Minibinder design against an Imm1 family immunity protein

The starting design is a 63-residue minibinder that lays three strands, their loops and part of a helix against its target, an Imm1 family immunity protein from Allokutzneria. Structures and binding effects here are presumably reasonable guesses from a structure prediction model, and none has been measured.

Target: MIDVIFRDLSTSDGRQVGLQARTADDVEQVIDALAQPKSASGMVTHDGRELWEGKYPDHELVVVIDGELDLGALYYWDRDTPRARTLGPGGGPDFEDENVDFPPASWLPRAQIANALAEFIATGHRPTCVTWQAIPQTW

Starting binder: LNEKDVKYSVVFHRGRWFIIIRVREDKIWVFLKELSEGTSYSDAQAHGRRYHARWIAEQRRRQ

The predicted pose of the binder on its target:
């Protein structure tokens, strides 16, 4: 199971929305929610991963869906996997918010992002069904 | 120590917020903090920024 939290920026205070996903149908519901206008980036964690030092999460996945373009992008890191963004053909939007930065080359068809989230639910590791690019060393 | 070498994440996991500070590409977490139960999204982000800035300032004093 994964936990997803994002802000609904259609409200004046950016209401928090919390979702959980176990199944492919749940993933579609998460994707639909993130695709709504004014949905901010979704922060995602997997409940099946062991806690570092028995207390701390050891990973982060961030997802954005552009519902008008039917595109999505992912950012991922964990204890063993350096941070990366998805790699697409280019020409997508230049997205930035408080959680993530997705340049135009980050974006993939929305259905591929759904498949990647389903893989993440099943494995608890960085999805292999999409291509990843390293984030340049400015950090 | 350059500011660009220190990243932070604000992570929500099992109903709690966490601040994680990473230095460059090391796999070792330098600072981990669990926030109080019931902390809002906006408060957690503010804590993340505050802990990040404080950690950097402290490291600069040591140099």
């Amino acid at each position: 199971m994964i936990d997803v939290i994002f802000r609904d920026l259609s409200t004046s205070d950016g209401r928090q929305v919390g979702l959980q996903a176990r199944t492919a149908d749940d993933v579609e519901q998460v994707i639909d929610a993130l695709a709504q206008p004014k949905s901010a980036s979704g922060m995602v964690t997997h409940d099946g991963r062991e806690l570092w030092e028995g207390k701390y999460p050891d990973h982060e996945l961030v997802v954005v869906i552009d519902g008008e373009l039917d595109l999505g992008a992912l950012y991922y890191w964990d204890r063993d996997t350096p941070r990366a963004r998805t790699l697409g053909p280019g020409g997508g939007p230049d997205f930035e918010d408080e959680n993530v930065d997705f340049p135009p080359a980050s974006w993939l068809p929305r259905a591929q992002i759904a498949n990647a989230l389903a893989e993440f639910i099943a494995t608890g590791h960085r999805p292999t069904c999409v291509t990843w690019q390293a984030i340049p060393q400015t950090w | 120590l350059n500011e660009k070498d220190v990243k932070y994440s604000v992570v929500f996991h099992r109903g709690r917020w966490f601040i994680i500070i990473r230095v460059r590409e090391d796999k070792i977490w330098v600072f981990l903090k669990e926030l109080s139960e019931g902390t809002s999204y906006s408060d957690a982000q503010a804590h993340g920024r505050r802990y990040h800035a404080r950690w950097i300032a402290e490291q600069r004093r040591r140099q």

The binder's first strand hydrogen-bonds to target T45 and E60, while binder F18, I20, W29 and L32 cover target W52, Y56, P57 and W77. On the helix, binder Y41 and Q45 reach target E98 and N99.

Candidate 1. H13Y changes a first-strand histidine that hydrogen-bonds to target T45 and rests against T45 and P57. The swap is predicted to be harmful, and the starting design remains the lead. The variant's placement is too uncertain to explain why.

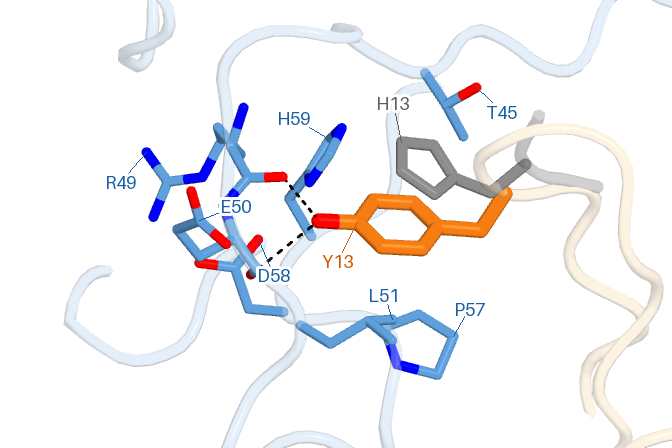
H13Y near target T45, L51 and P57, with the old side chain gray, the new one orange and target residues blue. Dashes in these pictures mark polar contacts in a single prediction; a bond that most other predictions lack is treated as absent in the text.

Candidate 2. E25P replaces a loop glutamate that grazes target Q137 and W139. The modelled interaction gets weaker, so the swap is dropped. No reliable binding arrangement emerges; proline may restrict the loop's shape.

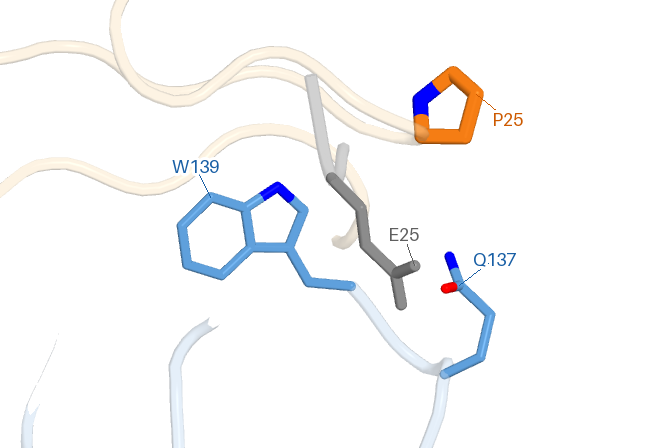
E25P laid onto the earlier pose, beside target Q137 and W139.

Candidate 3. V11I enlarges a first-strand valine lying against target P57 and E60. This is expected to enhance affinity and becomes the current lead. Isoleucine keeps those partners and reaches target W77, which binder I20 leaves. The extra carbon probably fills this largely nonpolar space better.

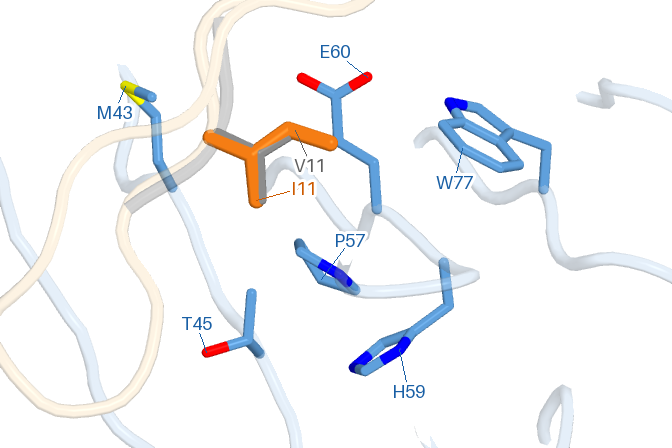
V11I among target P57, E60 and W77.

Candidate 4. L32A trims a third-strand leucine resting on target Y56. The predicted gain is large, and the swap is kept. Alanine still touches Y56, while binder W29 gains target E53 and Y56 and binder R22 meets target W52. Less bulk seems to let the neighbours settle, outweighing a lost salt bridge between binder E34 and target K55.

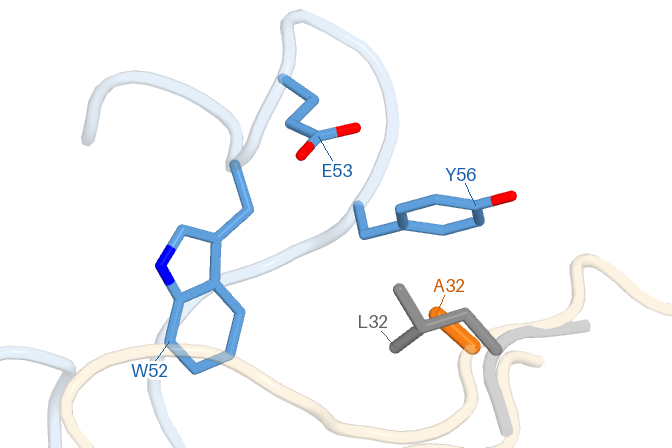
L32A with target W52, E53 and Y56.

Candidate 5. H13Y/D26N changes the histidine on target T45 and P57 along with a loop aspartate that has no lasting target contact. The pair is predicted to be beneficial and joins the lead. Binder Y13 lies against target T45, L51, P57 and H59 and hydrogen-bonds to the R49 backbone; binder N26 stays free. The larger ring plausibly helps, but neither swap is tested alone on this background. The contrast with candidate 1 could reflect D26N or the intervening swaps.

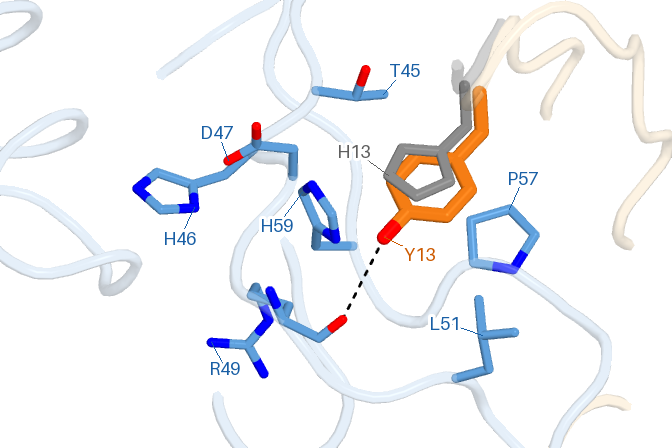
H13Y with target T45, R49, L51, P57 and H59.

Candidate 6. I28K puts a charge in place of a loop isoleucine that brushes target W52. It is expected to reduce affinity sharply and is discarded. Lysine meets W52 and forms a salt bridge with target E53, but binder I20 loses target P57 and the binder's N-terminal stretch loses target W139. The binder may be shifting at the expense of nonpolar packing.

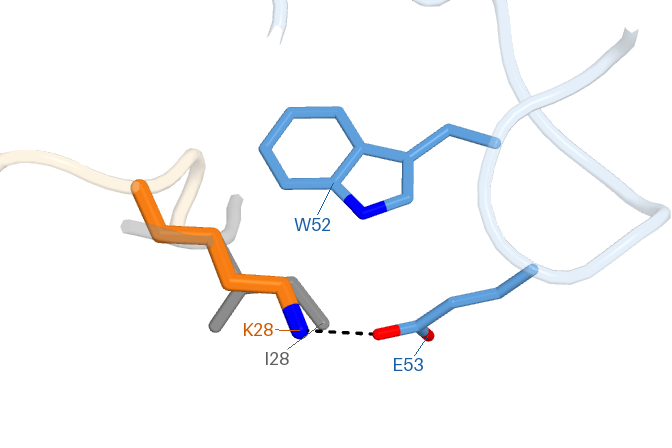
I28K beside target W52 and E53, with the old binder laid onto the new pose.

Candidate 7. K27S shortens a loop lysine that has no persistent target partner in the current lead. The result is a predicted loss, so lysine stays. Serine only skims target W52, and the contacts offer no clear explanation.

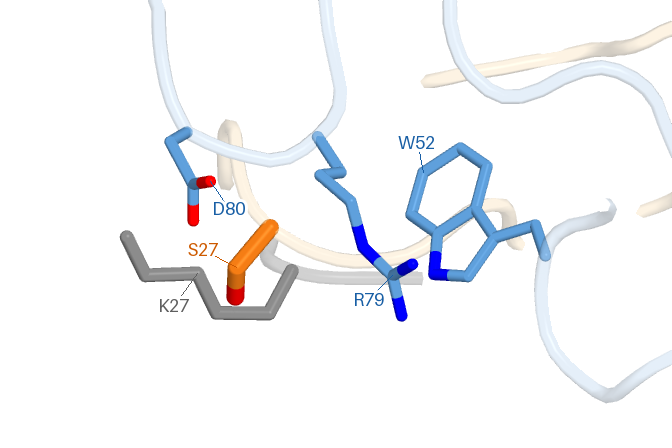
K27S near target W52, R79 and D80.

Candidate 8. H52L alters a helix histidine away from the target. The modelled interaction gets much weaker, and the lead stands. Leucine makes no stable contact either, yet binder I11 loses target W77 and binder R22 comes close to the like charge of target R83. An indirect effect through the binder's fold is possible.

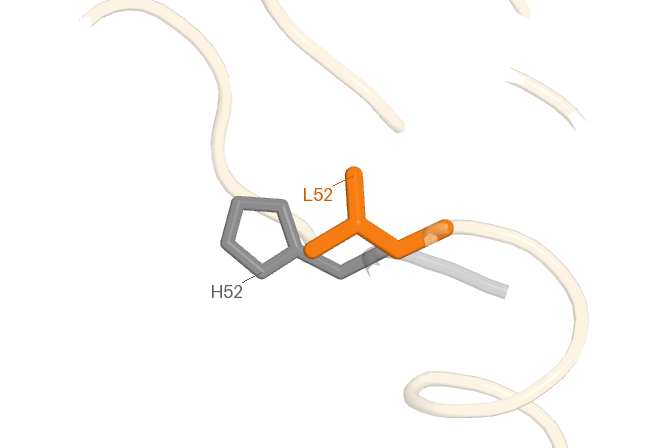
H52L, with no target residue close enough to draw.

Candidate 9. K7Q replaces a first-strand lysine now lying against target R83. It is predicted to be deleterious and is not kept. Glutamine only grazes target W77, R83 and W139, and binder Y13 loses target R49 and H59. Removing a positive charge near R83 apparently does not compensate for looser packing.

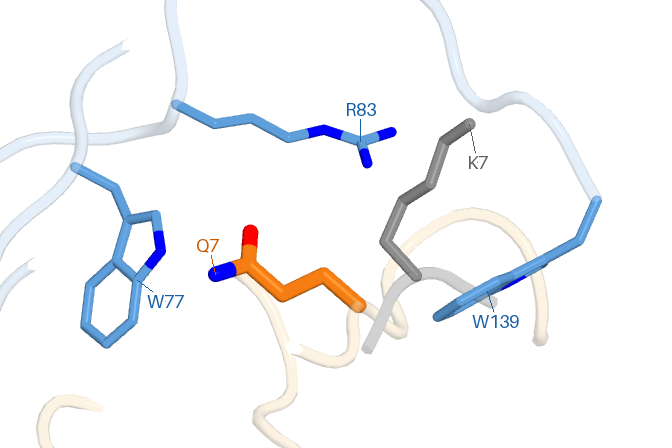
K7Q with target W77, R83 and W139.

Candidate 10. E25D shortens the loop glutamate, which now rests on target P82. Affinity is expected to fall, so the lead is unchanged. Aspartate makes only glancing contact with target P82 and Q137, suggesting that reach matters even with the charge preserved.

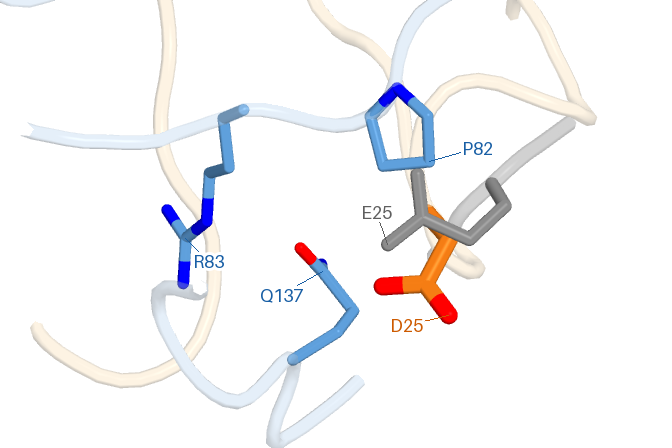
E25D near target P82, R83 and Q137.

Candidate 11. K7W puts a large aromatic in place of the lysine against target R83. The swap is predicted to be helpful and gives a new lead. Tryptophan packs against both target W77 and R83, while binder S9 gains W77 and binder I20 gains target Y56. A broad ring probably suits these flat aromatic and guanidinium groups better than lysine or glutamine does.

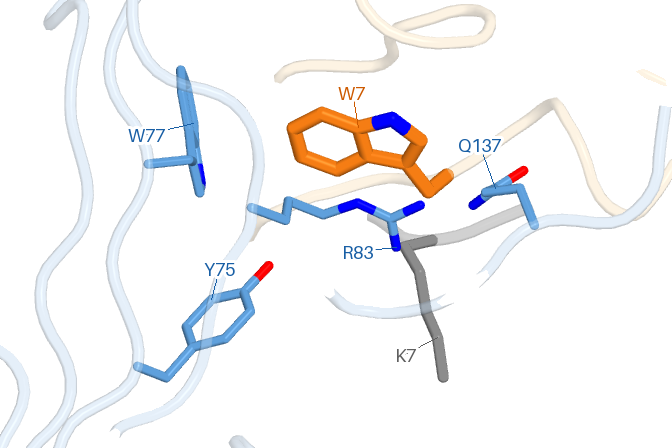
K7W with target Y75, W77 and R83.

Candidate 12. R14Y changes a loop arginine in slight contact with target D47. A loss is predicted, and arginine is retained. Tyrosine does pack against D47, but giving up a positive charge near that acid may cost more.

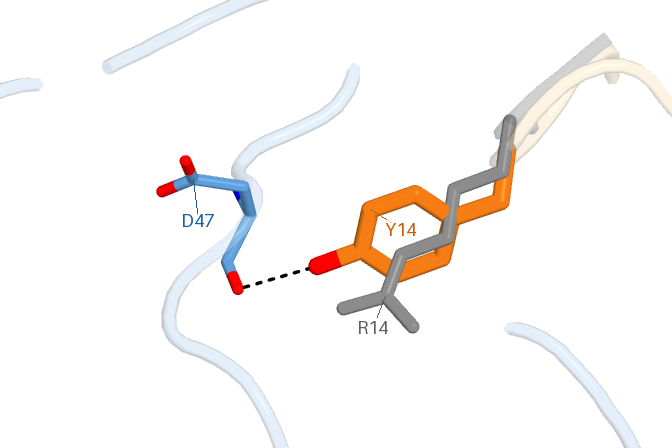
R14Y beside target D47.

Candidate 13. R22E reverses the charge of a second-strand arginine that lies on target W52 and hydrogen-bonds to the target D78 backbone. This is predicted to be very harmful and is dropped. Glutamate forms a salt bridge with target R83 instead, while binder W7 loses target W77 and binder S9 loses its hydrogen bonds to target E60 and W77. The new pairing seems a poor trade for those anchors.

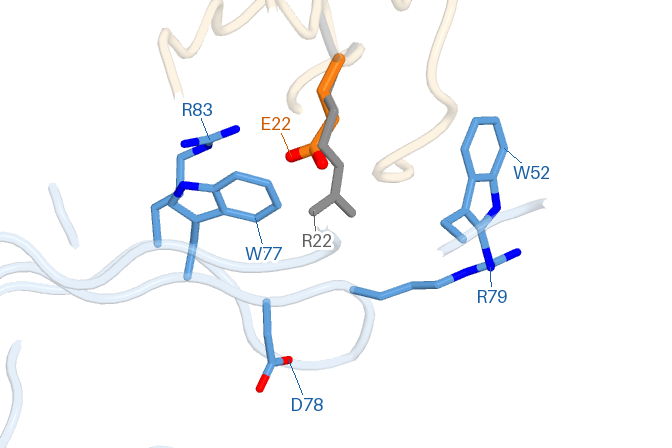
R22E among target W52, W77, D78 and R83.

Candidate 14. E25R reverses the loop glutamate, which now touches target P82 and forms a salt bridge with target R83. The modelled interaction weakens, and the current lead holds. Arginine finds no lasting partner, plausibly because R83 repels it.

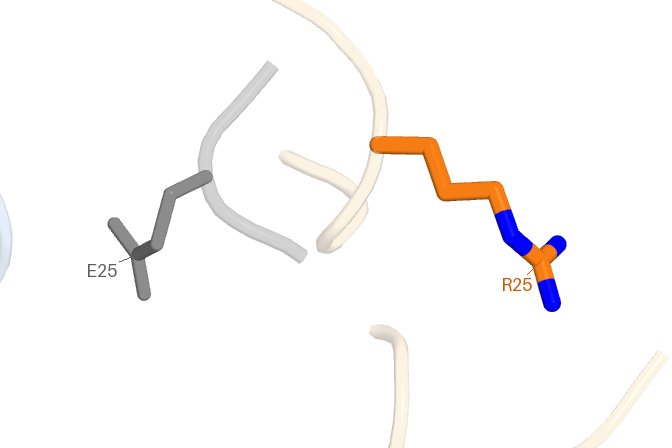
E25R, with the old binder laid onto the new pose and no target residue close enough to draw.

Candidate 15. W29F shrinks the loop aromatic that covers target W52, E53 and Y56. The swap is predicted to be neutral, and the lead keeps tryptophan. Phenylalanine touches the same residues, so the smaller ring appears sufficient.

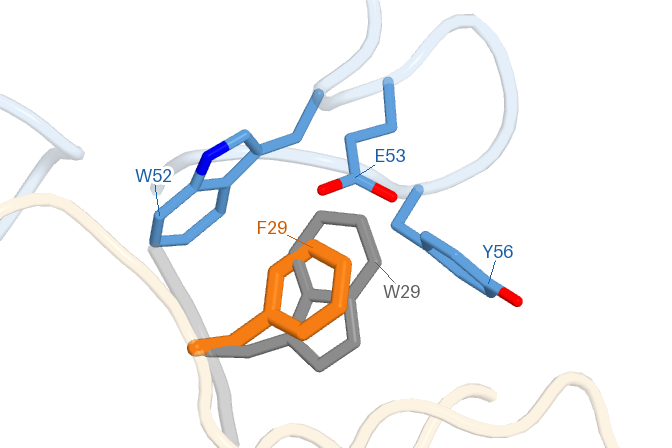
W29F against target W52, E53 and Y56.

Candidate 16. Y41N replaces the helix tyrosine that contacts target I5, R7, M43 and E98 and hydrogen-bonds to target N99. It is expected to reduce affinity and is set aside. Asparagine keeps R7 and hydrogen-bonds to target Q16, but is probably too small to span the patch.

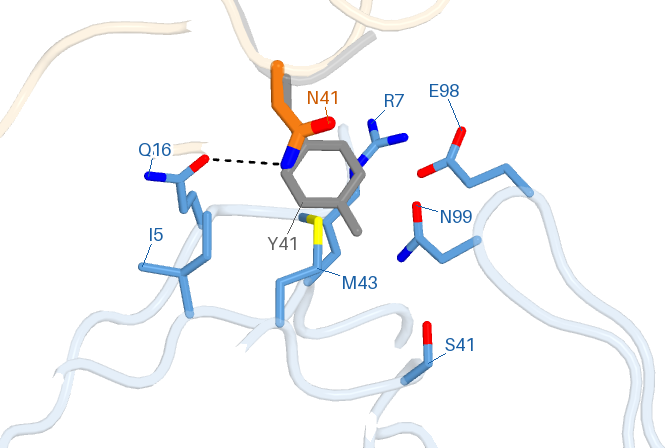
Y41N with target I5, R7, Q16, M43, E98 and N99.

Candidate 17. R22Y/R24L replaces the arginine on target W52 and D78 and a loop arginine with no steady partner. The predicted loss is large, and neither swap is kept. Binder L24 reaches target Q137, but binder Y22 holds no contact and binder I20 loses target Y56. Losing R22 is a plausible cause, as in candidate 13, though the two effects cannot be separated.

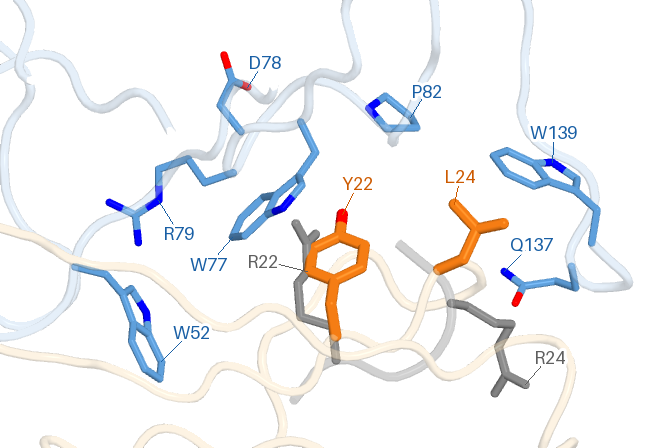
R22Y/R24L near target W52, D78 and Q137.

The best design overall is candidate 11, carrying K7W/V11I/H13Y/D26N/L32A. It has a confidently modelled interface and is predicted to bind far better than the start.

Final binder: LNEKDVWYSVIFYRGRWFIIIRVRENKIWVFAKELSEGTSYSDAQAHGRRYHARWIAEQRRRQ

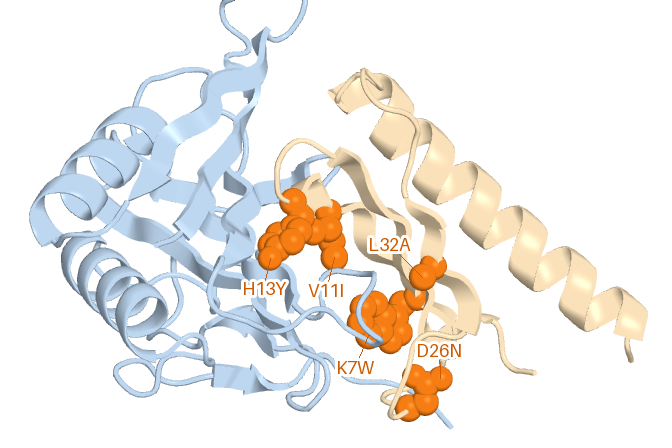
The final complex, with the target pale blue, the binder pale orange and side chains that differ from the start as orange spheres.

For this target, the predictions favor close aromatic and nonpolar packing on its W52, Y56, P57 and W77. On the binder, that means tryptophan at 7, isoleucine at 11 and 28, tryptophan or phenylalanine at 29, and a small residue at 32. Tyrosine suits binder position 41, across target I5, R7 and M43, while tyrosine at 13 is supported only alongside D26N in the improved background. Binder F12, W17, F18 and I20 also pack at the interface, and S9, S42 and Q45 supply hydrogen bonds, but none of these is varied.

The favored charges are binder R22 against target W52 and the D78 backbone, binder E25 reaching target P82 and R83, and binder R14 near target D47. The predictions argue against trading established packing for a new salt bridge, as at binder positions 22 and 28. They also warn against treating residues without steady contacts, such as binder K27 and H52, as free to change.